# Shaping a Minibinder for a Uma2 Family Endonuclease

Our target is a Uma2 family endonuclease from Cyanophyceae, or possibly one domain of it. The site combines hydrophobic side chains from a helix and nearby strands with loops that offer backbone groups and charged residues.

Here is the target: MPQTQTVLALEVPQYADLKSAIWGTCQAWCQAQGYSDPVCRNGEWWAFPPHSVMPVSIKTVMASDSQQWVKIGPVTLALFPDGSLAKGIPASALAPRSAS

And here is our starting minibinder, 63 residues long: SFGLRRLLRRLRREGFAPEVVAEVERIYRSLSRDYAELGQEEHIPNLPEIGYNIALQLQARRQ

This is the structural model for those sequences.
Amino acid sequence: MPQTQTVLALEVPQYADLKSAIWGTCQAWCQAQGYSDPVCRNGEWWAFPPHSVMPVSIKTVMASDSQQWVKIGPVTLALFPDGSLAKGIPASALAPRSAS
Amino acid sequence: SFGLRRLLRRLRREGFAPEVVAEVERIYRSLSRDYAELGQEEHIPNLPEIGYNIALQLQARRQ
């Protein structure tokens, strides 16, 4: 039987458009990882690691399973912290999950 | 674009409802435009596959 941890599940962030979804996803990742001051330059997102004065490219430091579900209008998509679209989300990244 | 045309043709061939196909086209073009405005065209390298997944979501909602 599927587990109904729906109490939790839910929190797939909703955004009005892709730009907001990318920004929000990047900011959430930065907050979770301790990075700060995310900025997009020449099509690439950068952020400062904790205690660093030098920014790094988010693409180069994000985990390969860091994508998250977001809802934009009627569709749910998976976004990486660097704003890239993903085909799907590995099980380890799924938010709505019953105790294993 | 060339990828979009192939995607839409595939959707029609596979029996997706016309309104789903039209909505996928609108969403595809909106995503492409948004990434282009952000200078991030390369962040959408698998748009045809993503477009197909969007079609599945929209078709499922129609019942």

The binder meets the site with its second helix, its third helix and the loop between them. Every structure and binding effect we discuss is computed, not measured. Each step makes substitutions in the working design, meaning the best one so far.

## 1. L38P

Introducing L38P into the binder greatly decreases its predicted affinity. L38, in helix 2, rests against target K19; with proline, the binder cannot be placed reliably. Proline lacks a backbone NH and probably distorts the helix. We keep the starting design.

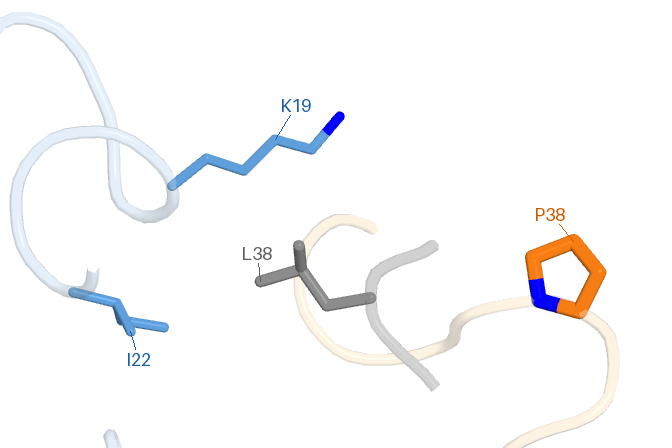
L38P laid onto the earlier design's pose, with the old side chain gray, the new one orange, and target K19 and I22 blue. Throughout, dashed lines are the polar contacts of just the one model drawn; the discussion ignores those that don't recur across predictions.

## 2. I54K

I54K probably leaves the binder holding the target far less tightly, according to the prediction. I54, in helix 3, lies against target V75 and L77, and the lysine variant finds no dependable pose. Burying a charge there is likely costly, so isoleucine stays.

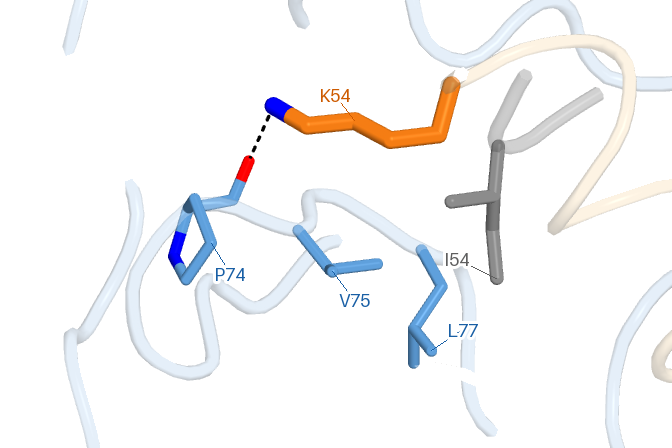
I54K beside target P74, V75 and L77.

## 3. R61W

R61W leaves the binder's modelled hold much tighter than the working design's. In helix 3, R61 touches target P74, yet tryptophan has no lasting target contact, so its own contacts don't explain the gain. Elsewhere, binder Q40 gains a hydrogen bond to target D82's backbone, and binder E49 and I50 reach target K87, while binder H43 loses its backbone bond to target L85. We carry R61W forward.

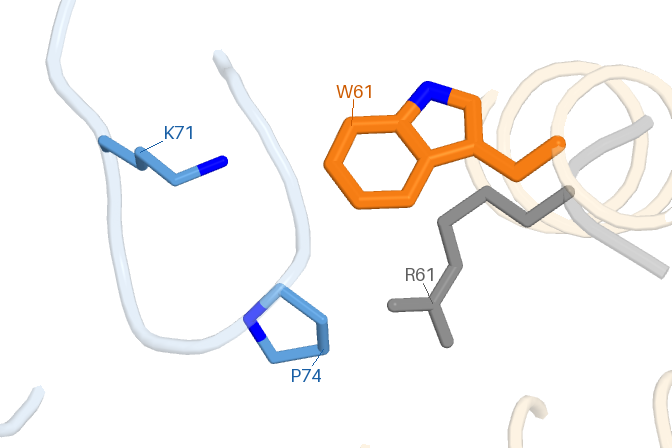
R61W with target K71 and P74.

## 4. L56K

L56K is expected to lower affinity. L56, in helix 3, has no regular partner on the target, and lysine only grazes target L94. The contacts don't account for the drop, and we keep leucine.

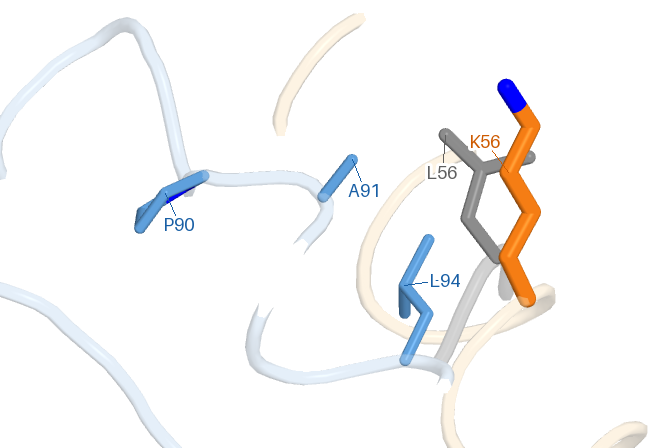
L56K near target P90, A91 and L94.

## 5. H43Y

For H43Y, predicted binding is higher. Early in helix 3, histidine touches only target S84. Tyrosine spreads across target D82, G83 and S84 and hydrogen-bonds to D82, so its longer reach and hydroxyl seem to suit this loop. H43Y joins the working design.

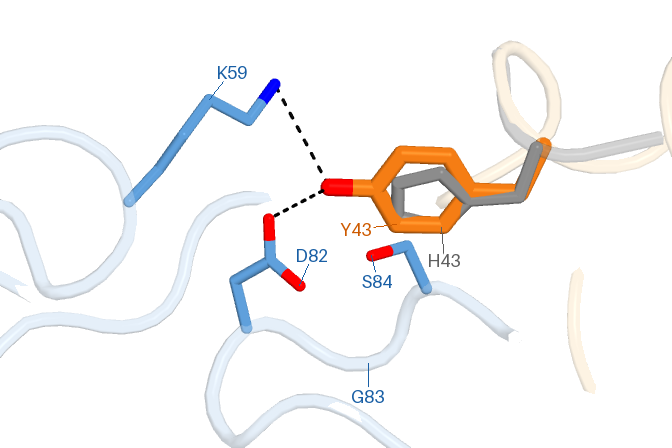
H43Y with target K59, D82, G83 and S84.

## 6. L38I and E49F

Together, L38I and E49F leave a binder predicted to be about equally good. Isoleucine still meets target K19. In helix 3, phenylalanine keeps glutamate's contact with target K87 but drops its hydrogen bond to target G88's backbone, suggesting that bond is dispensable. We adopt neither.

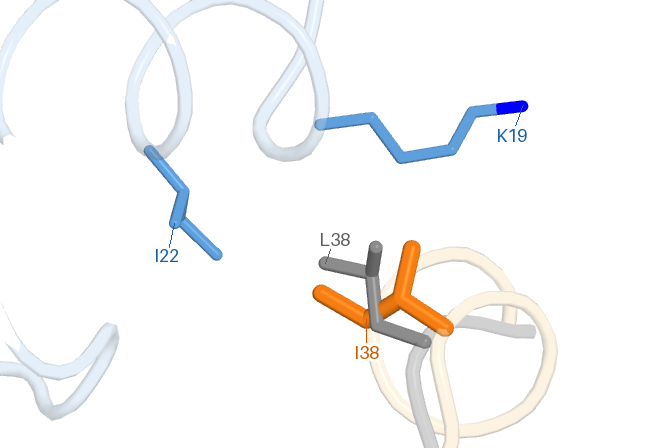
L38I beside target K19 and I22.

## 7. G39Q

Introducing G39Q sharply decreases computed affinity. G39, in the binder's loop, skims target N42 and G43; glutamine skims only G43. Hydrogen bonds disappear between binder Q40 and target G43, and between binder Y43 and target D82. Perhaps the loop needs a backbone shape that glycine adopts most easily. Glycine stays.

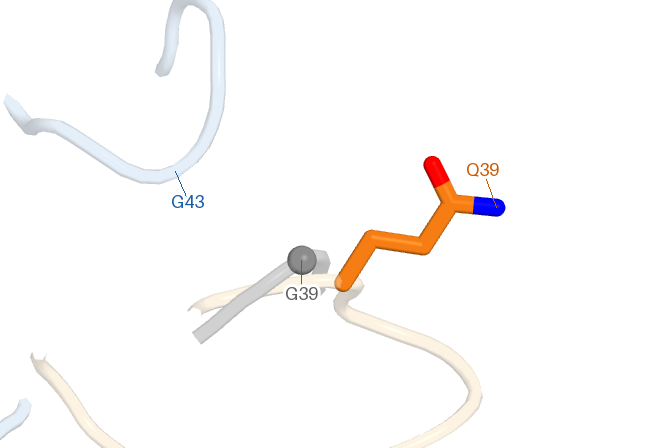
G39Q next to target G43.

## 8. Y35I and Q40I

With Y35I and Q40I, the binder is predicted to bind far less tightly. Y35, in helix 2, nestles against target L18, I22 and L85 and hydrogen-bonds to target G83's backbone. Binder Q40, in the loop, bonds to the backbones of target G43 and D82. The variant has no trustworthy pose, and we discard both substitutions without knowing which is responsible.

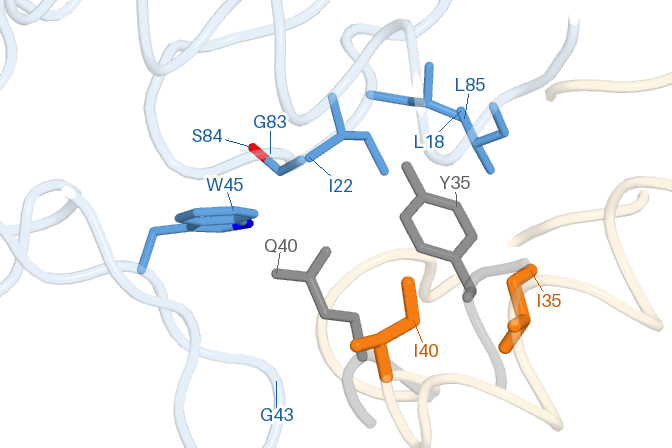
Y35I and Q40I among target L18, I22, G43, W45, G83 and L85.

## 9. L56V

L56V leaves the modelled hold about as it was. Leucine now just brushes target L94, and valine makes no consistent contact, so that touch apparently contributes little. The working design stands.

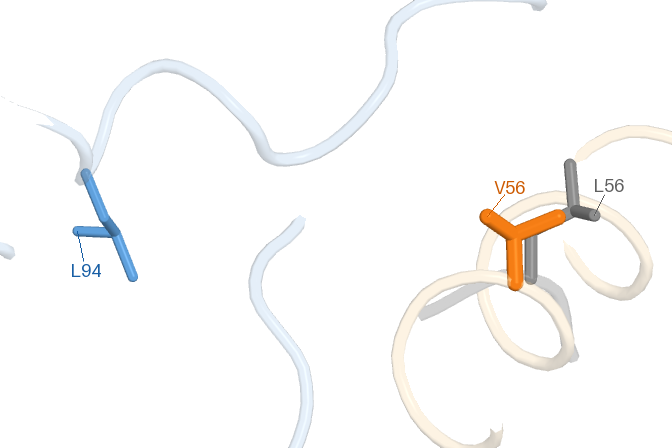
L56V near target L94.

## 10. Y35T and E49Q

Combining Y35T with E49Q is expected to lower affinity greatly. No convincing pose emerges. Threonine is probably too short to span target L18, I22, G83 and L85 as tyrosine does, though we cannot separate that from the change beside target K87 and G88. Neither is kept.

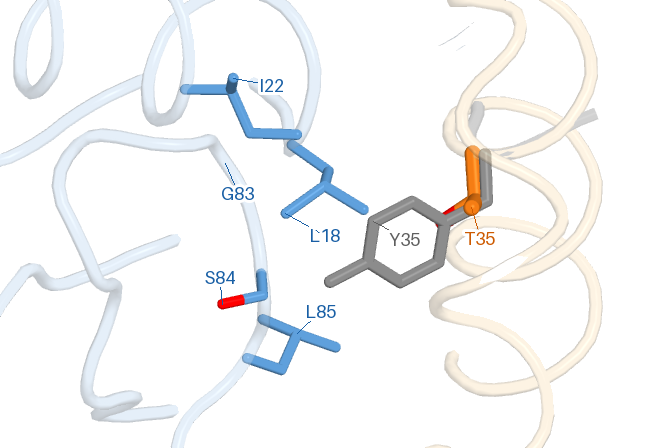
Y35T with target L18, I22, G83 and L85.

## 11. Y35K

For Y35K, computed binding is much lower. Lysine still reaches target L18 and bonds to target G83's backbone, but loses target I22 and L85. Binder E42 also loses its salt bridge to target K59, and binder Y43 its bond to target D82. A hydrogen bond apparently cannot replace the ring's packing, so Y35 remains.

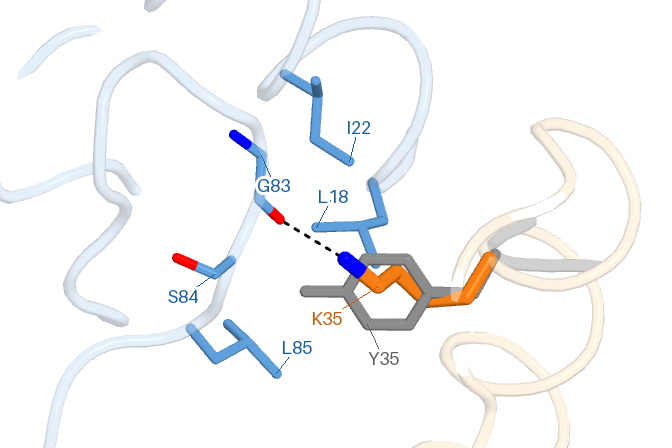
Y35K with target L18, I22, G83 and L85.

## 12. E49R and I54V

E49R and I54V give a binder of about equal predicted strength. Arginine lets go of target K87 and G88, while valine keeps target V75 but not L77. New hydrogen bonds, from binder Y43 and N46 to the backbones of target D82 and L85 respectively, may compensate. Neither substitution goes forward.

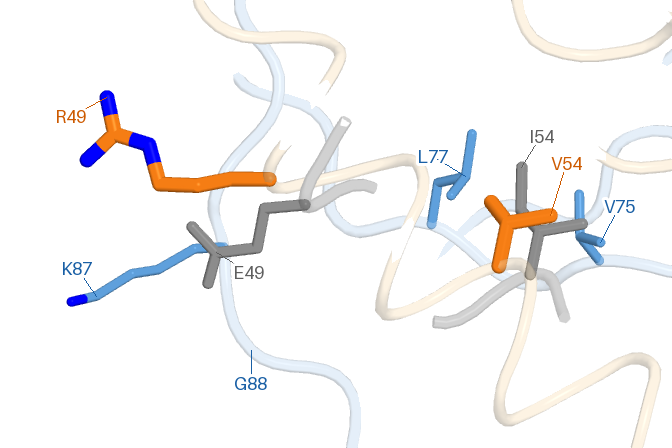
I54V and E49R with target V75, L77, K87 and G88.

## 13. A60Q

Introducing A60Q leaves predicted affinity essentially unchanged. Late in helix 3, alanine and glutamine alike only graze target L94, which fits a peripheral position. We keep alanine.

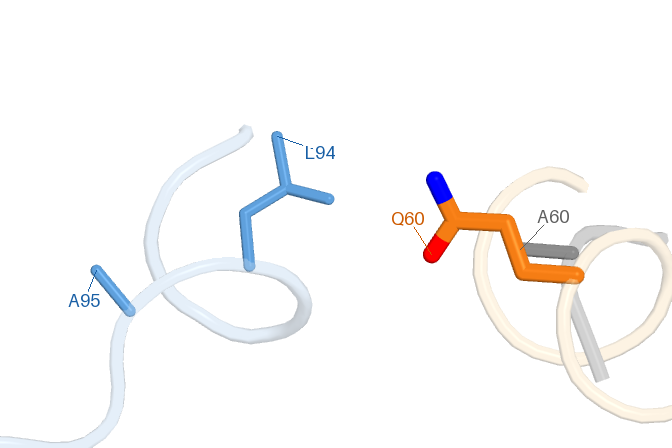
A60Q near target L94 and A95.

## 14. G39Y

In the prediction, G39Y leaves the binder attached far less tightly. Where glycine hardly touches the target, tyrosine contacts target I22, C40, G43, W45 and G83, with hydrogen bonds to W45 and the G83 backbone. But binder Y35 loses its own bond to target G83, binder Q40 its bond to target G43, and binder L38 its contact with target K19. The new contacts apparently don't repay disturbing the loop, and we retain glycine.

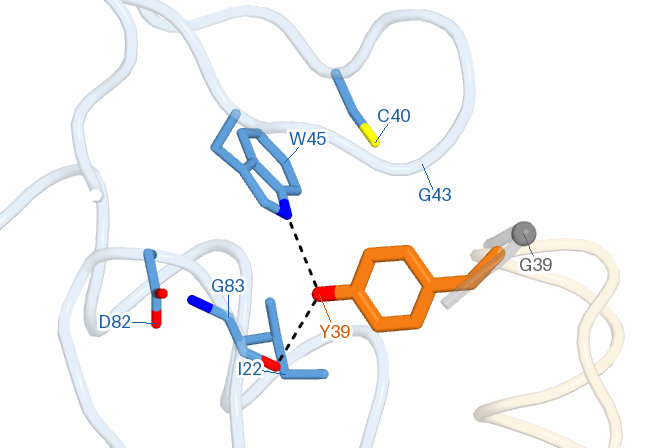
G39Y among target I22, C40, G43, W45 and G83.

## 15. G39R and I50L

G39R with I50L leaves the modelled hold much looser. Arginine merely brushes target G43. In helix 3, I50 sits against target L85, whereas leucine only skims L77 and L85. Binder D34 also loses contacts with target L18 and K19. Losing glycine is a plausible cause, but either substitution could contribute, and we drop both.

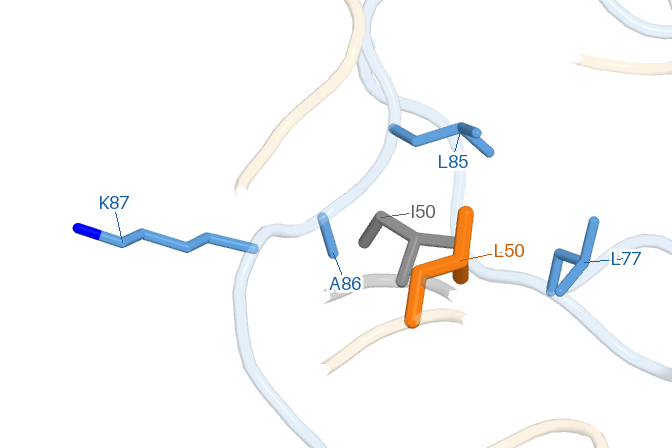
I50L with target L77, L85, A86 and K87.

## 16. Q40N and L56S

Q40N with L56S is expected to lower affinity substantially. The shorter asparagine keeps the bond to target G43's backbone but loses the one to D82's. Serine gives up a faint touch on target L94, and binder I54 slips off target V75. We cannot divide the effect between the substitutions, and take neither.

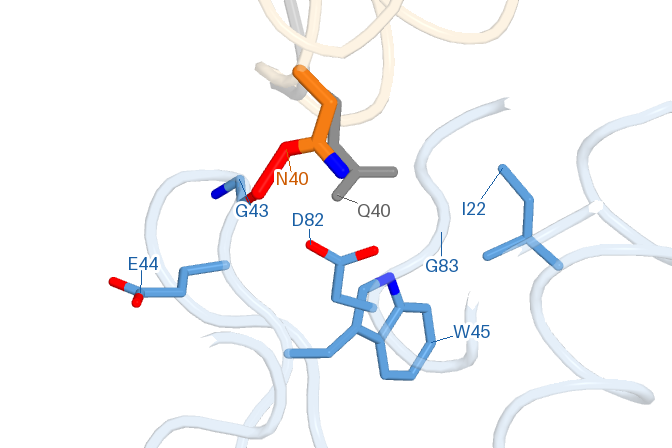
Q40N with target G43, W45, D82 and G83.

## 17. L31F and Q40M

For L31F with Q40M, predicted binding is higher. In helix 2, L31 touches only target L18; phenylalanine adds target I72, L77 and L85. Methionine trades glutamine's hydrogen bonds for wider packing, across target G43, W45 and G83. The added hydrophobic contact plausibly outweighs the lost bonds, including binder Y43's to target D82. We carry both forward without crediting either alone.

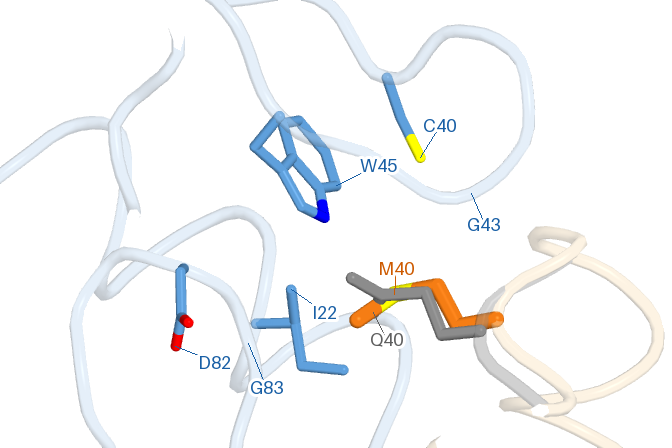
Q40M with target G43, W45, D82 and G83.

## 18. A60Q

In this new working design, A60Q leaves a binder predicted to be about as good. Neither alanine nor glutamine keeps contact with the target, so there seems little to gain or lose. Alanine stays.

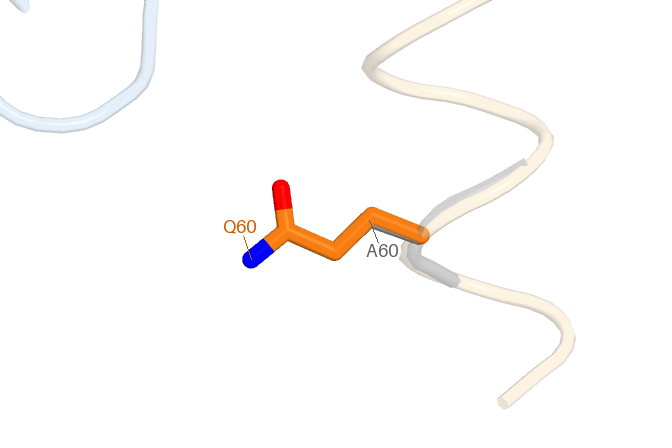
A60Q, with no target residue close enough to be drawn.

## 19. G39D

Introducing G39D greatly decreases computed affinity. Aspartate loses glycine's light touch on target N42 and G43, the binder shifts, and binder N46 and N53 lose their hydrogen bonds to target K87. Again, the loop seems to need glycine, and we keep it.

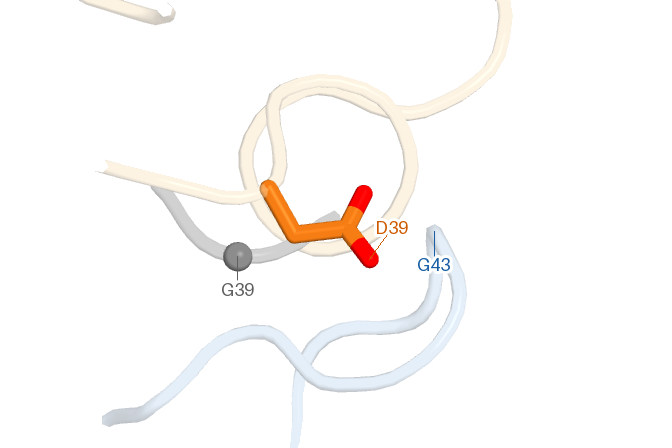
G39D next to target G43.

## What this target wants from a binder

The best design overall carries L31F, Q40M, H43Y and R61W. It has a confidently modelled interface and is predicted to bind far better than the start.

Here is its sequence: SFGLRRLLRRLRREGFAPEVVAEVERIYRSFSRDYAELGMEEYIPNLPEIGYNIALQLQAWRQ

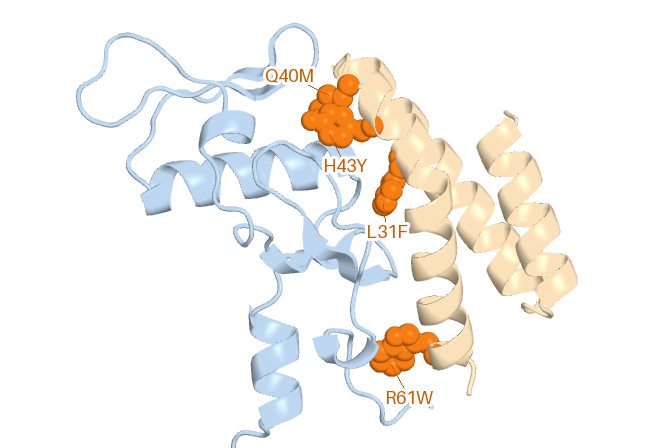
The final complex, with the target pale blue, the binder pale orange, and side chains that differ from the start as orange spheres.

On the binder's helix 2, the predictions favor Y35, whose ring covers target L18 and I22 while its hydroxyl bonds to target G83. They also favor aromatic F31, facing target L18, I72, L77 and L85, paired with hydrophobic M40 beside target W45. In the binder's loop, they favor glycine at 39 over every alternative tried.

On helix 3, they favor tyrosine at 43 by target S84, hydrophobic side chains at 50 and 54 against target L85 and L77, and tryptophan at 61, for reasons the contacts leave unclear. Binder positions 49 and 60 look tolerant.

They disfavor proline at binder position 38, lysine at 54 or 56, and losing the ring at 35. Nor do they reward added contacts when the neighboring residues must give up important ones in exchange.